The starting design was a nanobody against the putative bacterial septation protein SpoVG. It sat with CDR3 paired along a target strand, while its framework and loops leaned on a helix rich in acidic residues. All structures and effects on binding here came from modelling and remain untested by experiment.

Target sequence: MEITEVSITPLEESRLKAYVNITFDEVFVIHGLRVIQGNHGMFVSMPARRLPDGSYKDIAHPITNAFRLKIQQVVLDAYKEIISENTLEKTEDQKQENVAVQ

Starting nanobody: QVQLVESGGGSVQAGGSLRLSCAASGYIDGDYSFAWFRQAPGKGDERVAVISRRDGKANYADSVKGRFTISQDNAKNTVYLQMNSLKPEDTALYYCASRRRRGEYTVRINWGQGTQVTVSS

Predicted complex (target, then binder):
Amino acid sequence: MEITEVSITPLEESRLKAYVNITFDEVFVIHGLRVIQGNHGMFVSMPARRLPDGSYKDIAHPITNAFRLKIQQVVLDAYKEIISENTLEKTEDQKQENVAVQ
Amino acid sequence: QVQLVESGGGSVQAGGSLRLSCAASGYIDGDYSFAWFRQAPGKGDERVAVISRRDGKANYADSVKGRFTISQDNAKNTVYLQMNSLKPEDTALYYCASRRRRGEYTVRINWGQGTQVTVSS
Repeated sequence: MEITEVSITPLEESRLKAYVNITFDEVFVIHGLRVIQGNHGMFVSMPARRLPDGSYKDIAHPITNAFRLKIQQVVLDAYKEIISENTLEKTEDQKQENVAVQ
Repeated sequence: QVQLVESGGGSVQAGGSLRLSCAASGYIDGDYSFAWFRQAPGKGDERVAVISRRDGKANYADSVKGRFTISQDNAKNTVYLQMNSLKPEDTALYYCASRRRRGEYTVRINWGQGTQVTVSS
């Protein structure tokens, strides 16, 4: 089972950095993953629902630690790539806008 | 569709070197990045190296930094992994991935099937 597409919706928040969707084998999508800034670095949380006692239960999750780590590596790499590209495009747009005003 | 075929794996003594290749075919245009991953027996996957096609910047896992070098030949649509000072811990199935930005927020990923590297002490 292979991750074939990652959709990243960045947020400007201190802890919740993005919403994430993952497509597997080009045929199945899971919504509601998140990139979270933790105390020891960023990690990926699974879609979850809140229980009445205030705890959370995953709606979907990998059943092996190996696949959980693969999801995390792939998603965090995609997040960093998208954030880097958006920063470059924003800087170039602001540079062109500043020249035109002059 | 992008297709990825790895080659260059094999057996080598500790301290030796190998060079892996990942040949990409199909429609290859625009802002691709390429990555090398490895899967050792009984372990999860590790992203070893990434190279951006746009600016040629490379990043490495701490476990291989200073020993491995990722590079690309855009004319041949091929990505390389030069592996020096090999250790038995480097024994794994090595496979490449291509990633293409699709719109503003989406990354499309294609995976190769891999080439085996075995390092004996």

Numbering runs sequentially along each chain, with no antibody scheme. The binder's Tyr105, Val107 and Ile109 made backbone hydrogen bonds with the target's Ile8, Val6 and Thr4, respectively. The binder's Arg47, Arg54, Arg99 and Arg101 formed salt bridges with the target's acidic stretch from Asp77 to Glu89. Each step was made on the best design so far, the incumbent.

The first step swapped Ser33 to Thr in CDR1, where the serine hydrogen-bonded to the target's Glu81. Predicted binding came out about equal to the incumbent's, so serine stayed. Threonine only grazed Glu81, suggesting that this hydrogen bond counted for little.

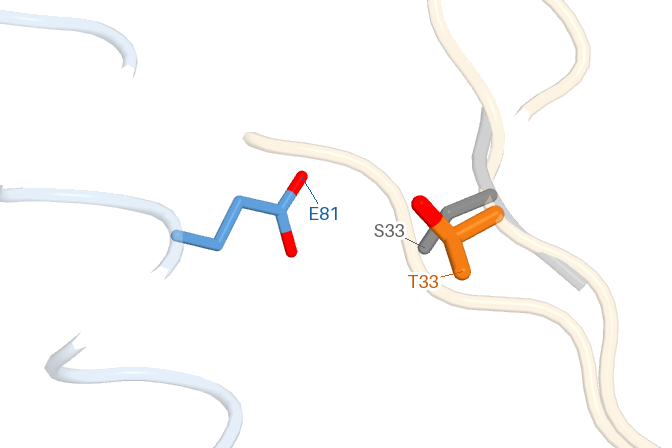
Ser33 to Thr beside the target's Glu81, with the old side chain gray, the new one orange and target residues blue. Only one of the repeated predictions is pictured each time, with dashes for its possible hydrogen bonds; the discussion ignores those that don't recur across predictions.

Next came Thr106 to Glu, Val107 to Leu and Arg108 to Phe in CDR3. The old residues touched the target's Glu5, its Val6, Ala78 and Ile82, and its Glu26, respectively. The modelled complex was far weaker, and the swaps were dropped. No reliable pose emerged. Adding an acid near Glu5 while removing a positive charge may have caused repulsion, but no swap could be blamed individually.

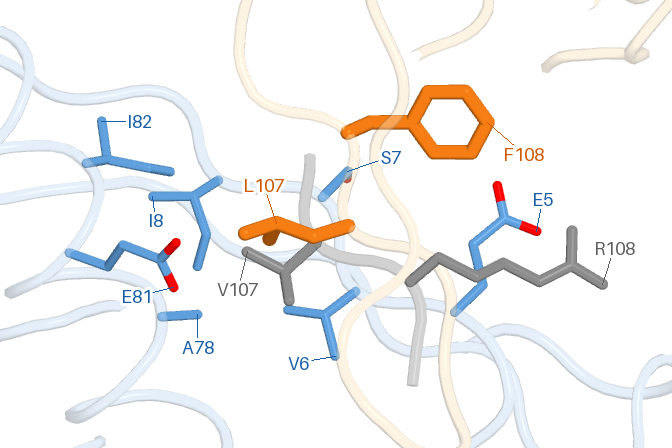
Val107 to Leu and Arg108 to Phe, with the target's Glu5 to Ile8, Ala78, Glu81 and Ile82.

Gly56 to Ser changed a CDR2 residue with no steady target contact. The swap was neutral for predicted affinity, and the incumbent stood. Serine made no lasting contact either.

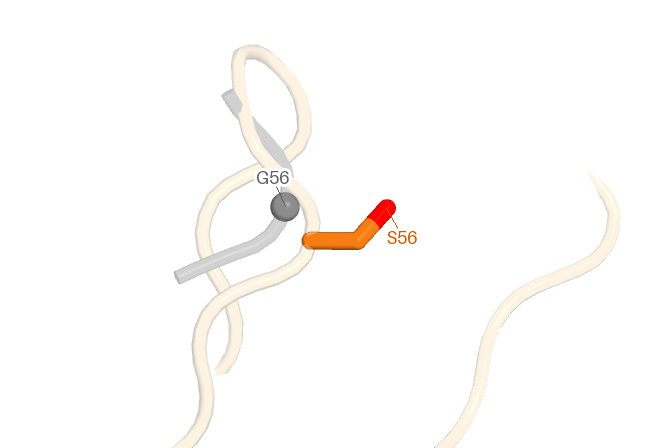
Gly56 to Ser, with no target residue near enough to draw.

Tyr105 to Pro replaced the CDR3 residue that paired with the target's Ile8 and rested on Pro10. Modelled binding appeared greatly diminished, and tyrosine was retained. Proline still bonded to the Ile8 backbone and packed against that residue, but the binder's Arg101 shifted and its Val107 left the target's Ala78. Proline's rigid ring and missing amide hydrogen may have distorted the loop.

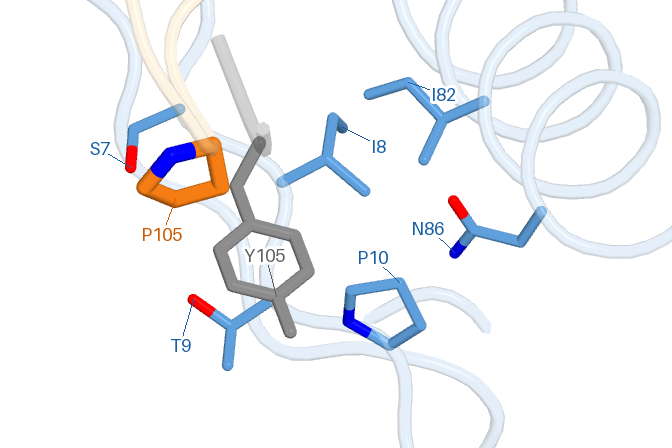
Tyr105 to Pro, with the target's Ser7 to Pro10, Ile82 and Asn86.

The following step combined Ser33 to Arg, Arg101 to Lys and Ile109 to Phe. Ser33 had bonded to the target's Glu81, Arg101 had reached its Glu85, Asn86 and Glu89, and Ile109 had paired with and packed on its Thr4. Predicted binding dropped, and the set was discarded. Arg33 hardly reached Glu81, and Lys101 engaged only Glu85. Phe109 spread over the target's Ile3, Thr4, Val6 and Val74, but that extra packing did not rescue the combination.

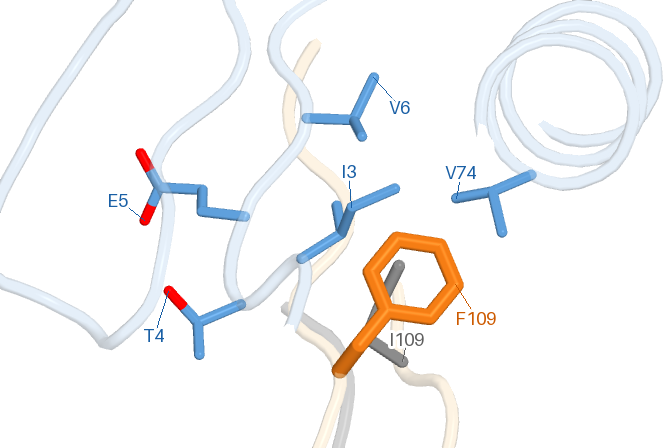
Ile109 to Phe, with the target's Ile3 to Val6 and Val74.

Arg54 to Asn in CDR2 came with Arg101 to Ser and Glu104 to Phe in CDR3. The arginines had formed salt bridges with the target's Glu85 and Glu89, respectively, while Glu104 brushed its Ile82 and Asn86. Predicted affinity went down, leaving the incumbent in place. Ser101 hydrogen-bonded to Glu85, but Asn54 and Phe104 found no steady partner. Losing positive charge opposite such an acidic surface was a plausible cause.

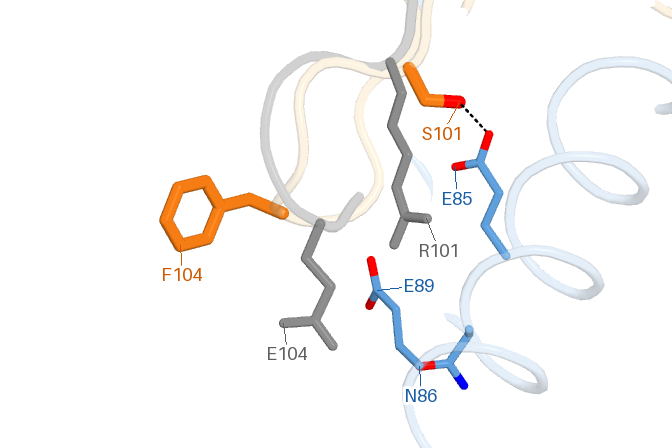
Arg101 to Ser and Glu104 to Phe, with the target's Glu85, Asn86 and Glu89.

Then came Glu104 to Thr, Thr106 to Met and Val107 to Lys. Glu104 was peripheral, Thr106 lay on the target's Glu5, and Val107 sat against its Ala78 and Ile82. Computed binding came out far weaker than the incumbent's, and nothing was kept. The model gave no dependable pose. I suspected the lysine, since burying a charge among nonpolar residues is costly, though it was never tried alone.

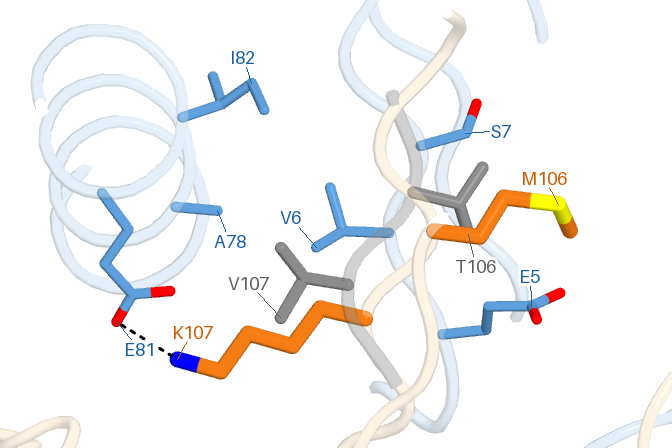
Val107 to Lys and Thr106 to Met, with the target's Glu5 to Ser7, Ala78, Glu81 and Ile82.

Val107 to Ile probed that same spot against the target's Ala78 and Ile82. The modelled complex was about as tight as before, so valine remained. Isoleucine preserved the packing and the backbone bond to the target's Val6, suggesting room for a slightly larger nonpolar group.

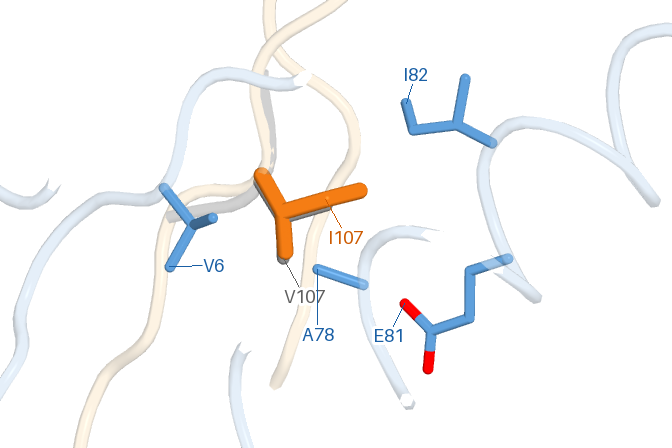
Val107 to Ile, with the target's Val6, Ala78, Glu81 and Ile82.

Arg108 to Lys altered the side chain that formed a salt bridge with the target's Glu26. The substitution was about neutral for predicted affinity and was not adopted. Lysine paired with the target's Glu5 instead, so either nearby acid apparently served as a partner.

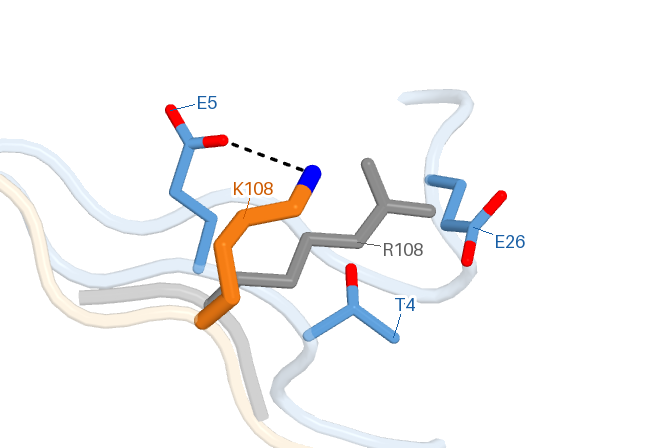
Arg108 to Lys, with the target's Thr4, Glu5 and Glu26.

Tyr105 to Arg revisited the residue lying by the target's Ile8 and Pro10. Modelled binding appeared unaffected, and the incumbent held. Arginine kept the backbone bond and packed on Ile8 rather than Pro10. Since proline had also let go of Pro10, its penalty more likely came from backbone geometry than from losing the aromatic ring.

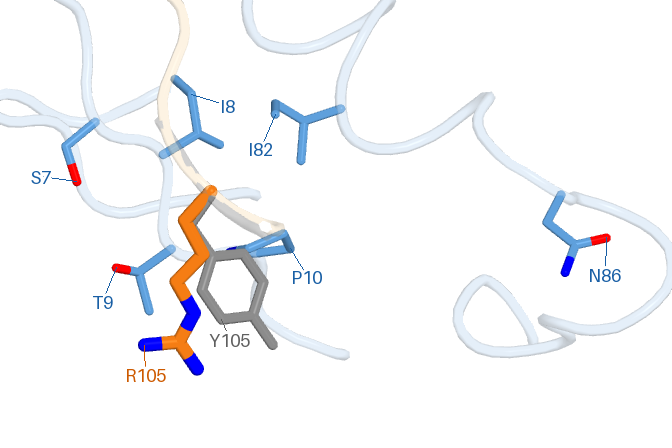
Tyr105 to Arg, with the target's Ser7 to Pro10, Ile82 and Asn86.

Arg102 to Asp reversed a CDR3 charge that had no steady target partner. Predicted binding stayed level, and the swap was left behind. Aspartate found no partner either, so charge seemed to matter little at this position.

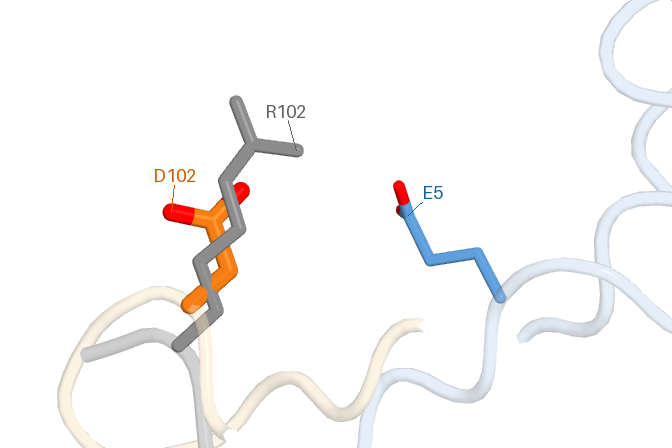
Arg102 to Asp, with the target's Glu5.

Arg102 to Glu was then combined with Arg108 to His and Ile109 to His. Arg102 was free, Arg108 paired with the target's Glu26, and Ile109 lay along its Thr4. Predicted affinity fell sharply, and the incumbent stayed. No trustworthy pose was found. Because an acid at 102 had been tolerated, the histidines were likelier culprits, being mostly uncharged at 108 and more polar than isoleucine at 109.

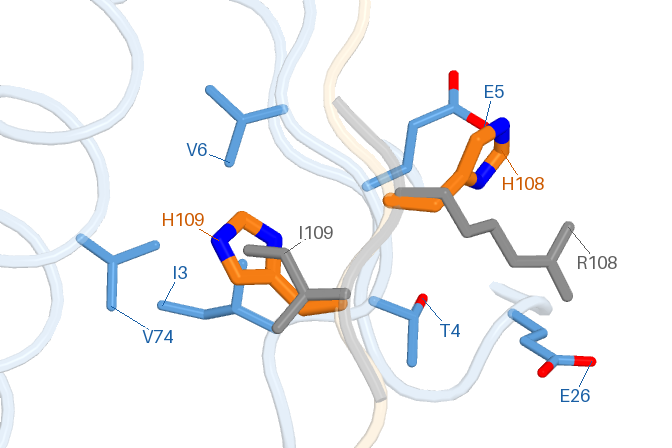
Ile109 to His and Arg108 to His, with the target's Ile3 to Val6, Glu26 and Val74.

Arg108 to Trp, on its own, replaced the partner of the target's Glu26. Binding was predicted to be far weaker than the incumbent's, and arginine stayed. The variant had no convincing pose. Set against the tolerated lysine, this suggested a preference for a flexible, positive side chain, though lost charge and added bulk could not be separated.

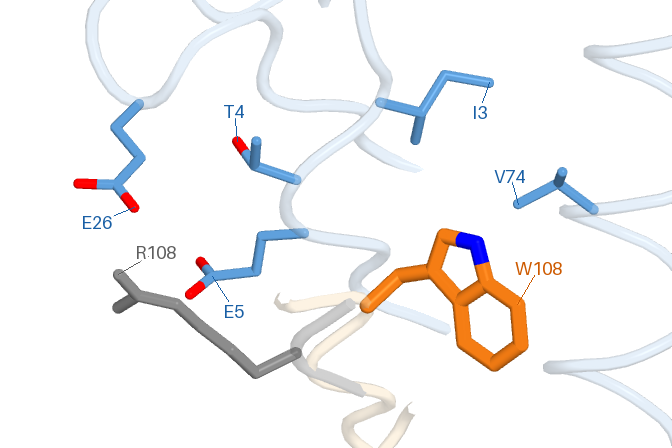
Arg108 to Trp laid onto the earlier design's pose, with the target's Ile3 to Glu5, Glu26 and Val74.

Another step joined Gly56 to Ser, Arg102 to Leu and Val107 to Phe. Of the old residues, only Val107 had steady contacts, with the target's Val6, Ala78 and Ile82. The modelled complex was tighter, and this became the incumbent with all three swaps. Phe107 kept those contacts and added packing on the target's Glu81, while Leu102 skimmed its Glu5 and Ser56 stayed clear. The binder's Arg99 lost its salt bridge to the target's Asp77. Better filling between strand and helix by the phenyl ring was the likeliest explanation, although no variant isolated it.

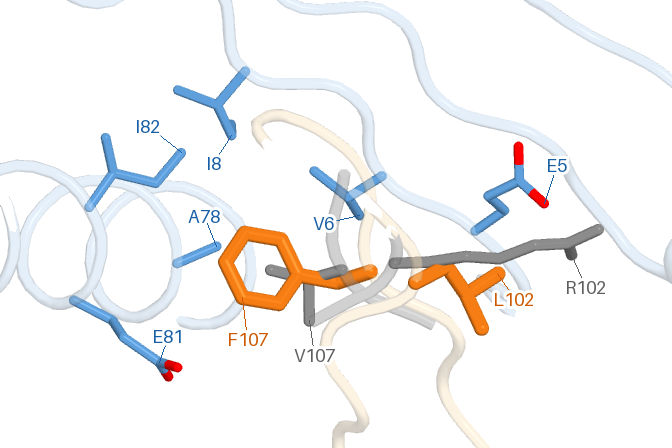
Val107 to Phe and Arg102 to Leu, with the target's Glu5, Val6, Ile8, Ala78, Glu81 and Ile82.

Arg99 to Tyr changed a CDR3 residue that now lay on the target's Asp77 and Ala78 and formed a salt bridge with Glu81. The swap enhanced predicted affinity and was carried into the new incumbent. Tyrosine packed on the target's Val74 and Asp77 and hydrogen-bonded to Asp77. The binder's Val50 also settled on Asp77, and its Ser52 bonded to Glu81. A ring with a hydroxyl probably suited this partly nonpolar, partly acidic patch better than a charge did.

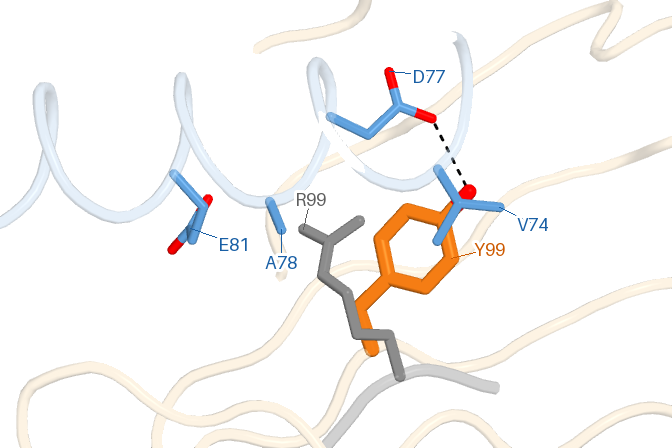
Arg99 to Tyr, with the target's Val74, Asp77, Ala78 and Glu81.

On that background came Tyr105 to Met, Arg108 to Gly and Ile109 to Asn. Tyr105 covered the target's Ile8 to Pro10, Arg108 now only brushed its Thr4 and Glu26, and Ile109 packed on its Ile3, Thr4 and Val74. Modelled binding appeared severely diminished, and the swaps were set aside. No pose could be trusted. Glycine and asparagine both favor strands poorly, so the pairing may have loosened.

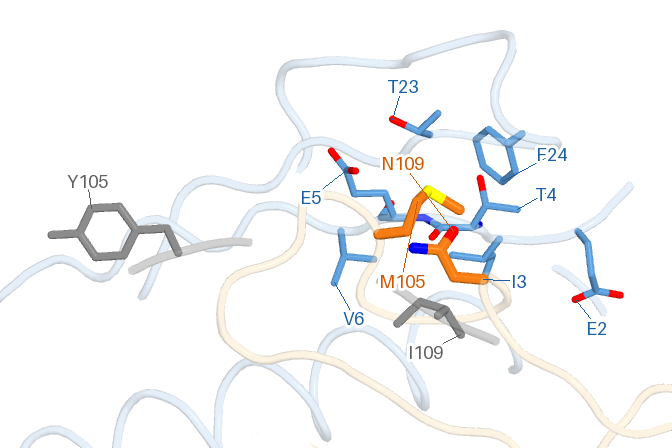
Ile109 to Asn and Tyr105 to Met laid onto the earlier design's pose, with the target's Glu2 to Val6, Thr23 and Phe24.

Glu104 to Asp, Tyr105 to Phe and Ile109 to Ser were tried together. Glu104 grazed the target's Ile82, Tyr105 lay along its Ile8 to Pro10, and Ile109 rested on its Ile3, Thr4 and Val74. Predicted binding dropped steeply, and the incumbent remained. Asp104 and Phe105 behaved much like their predecessors. Ser109 hydrogen-bonded to the backbone of Ile3 and Thr4 but lost the nonpolar packing, making it the leading suspect.

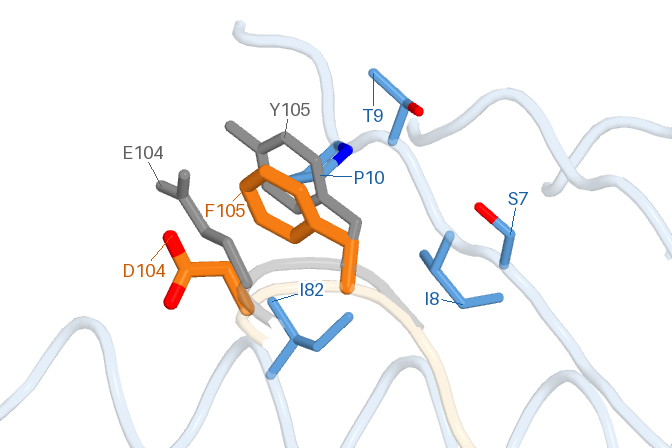
Tyr105 to Phe and Glu104 to Asp, with the target's Ser7 to Pro10 and Ile82.

The best design overall carried Gly56 to Ser, Arg99 to Tyr, Arg102 to Leu and Val107 to Phe. It had a confidently modelled interface and was predicted to bind far better than the start.

Final nanobody: QVQLVESGGGSVQAGGSLRLSCAASGYIDGDYSFAWFRQAPGKGDERVAVISRRDSKANYADSVKGRFTISQDNAKNTVYLQMNSLKPEDTALYYCASYRRLGEYTFRINWGQGTQVTVSS

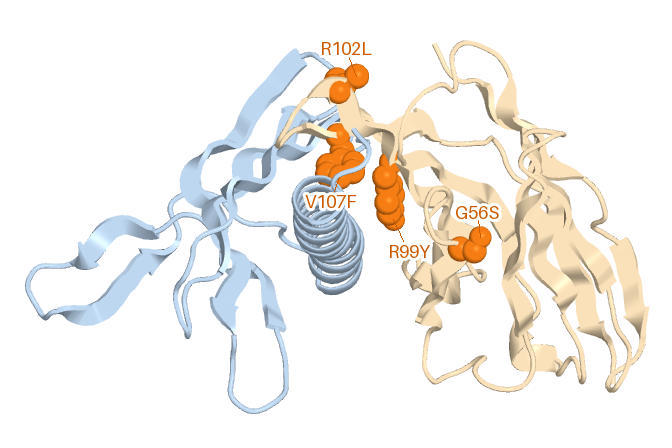
The whole final complex, with the target pale blue, the binder pale orange and side chains that differ from the start as orange spheres.

The predictions favored a CDR3 that paired through binder positions 105, 107 and 109 with the target's Ile8, Val6 and Thr4, and covered the neighboring helix with nonpolar side chains. That meant tyrosine at 99 against the target's Val74 and Asp77, a hydrophobe at 107, probably best phenylalanine, and isoleucine at 109. Position 108 did best with arginine or lysine, while 105 accepted tyrosine or arginine. Around this core, the binder's Arg47, Arg54 and Arg101 met the helix's acids, and its Asp45 and Trp111 met the target's Lys70, though none was tested alone. Positions 56 and 102 looked permissive. The models argued against proline at 105 and tryptophan at 108. Less directly, from combined swaps, they disfavored charge at 107, polar residues at 109, and removing the arginines at 54 and 101.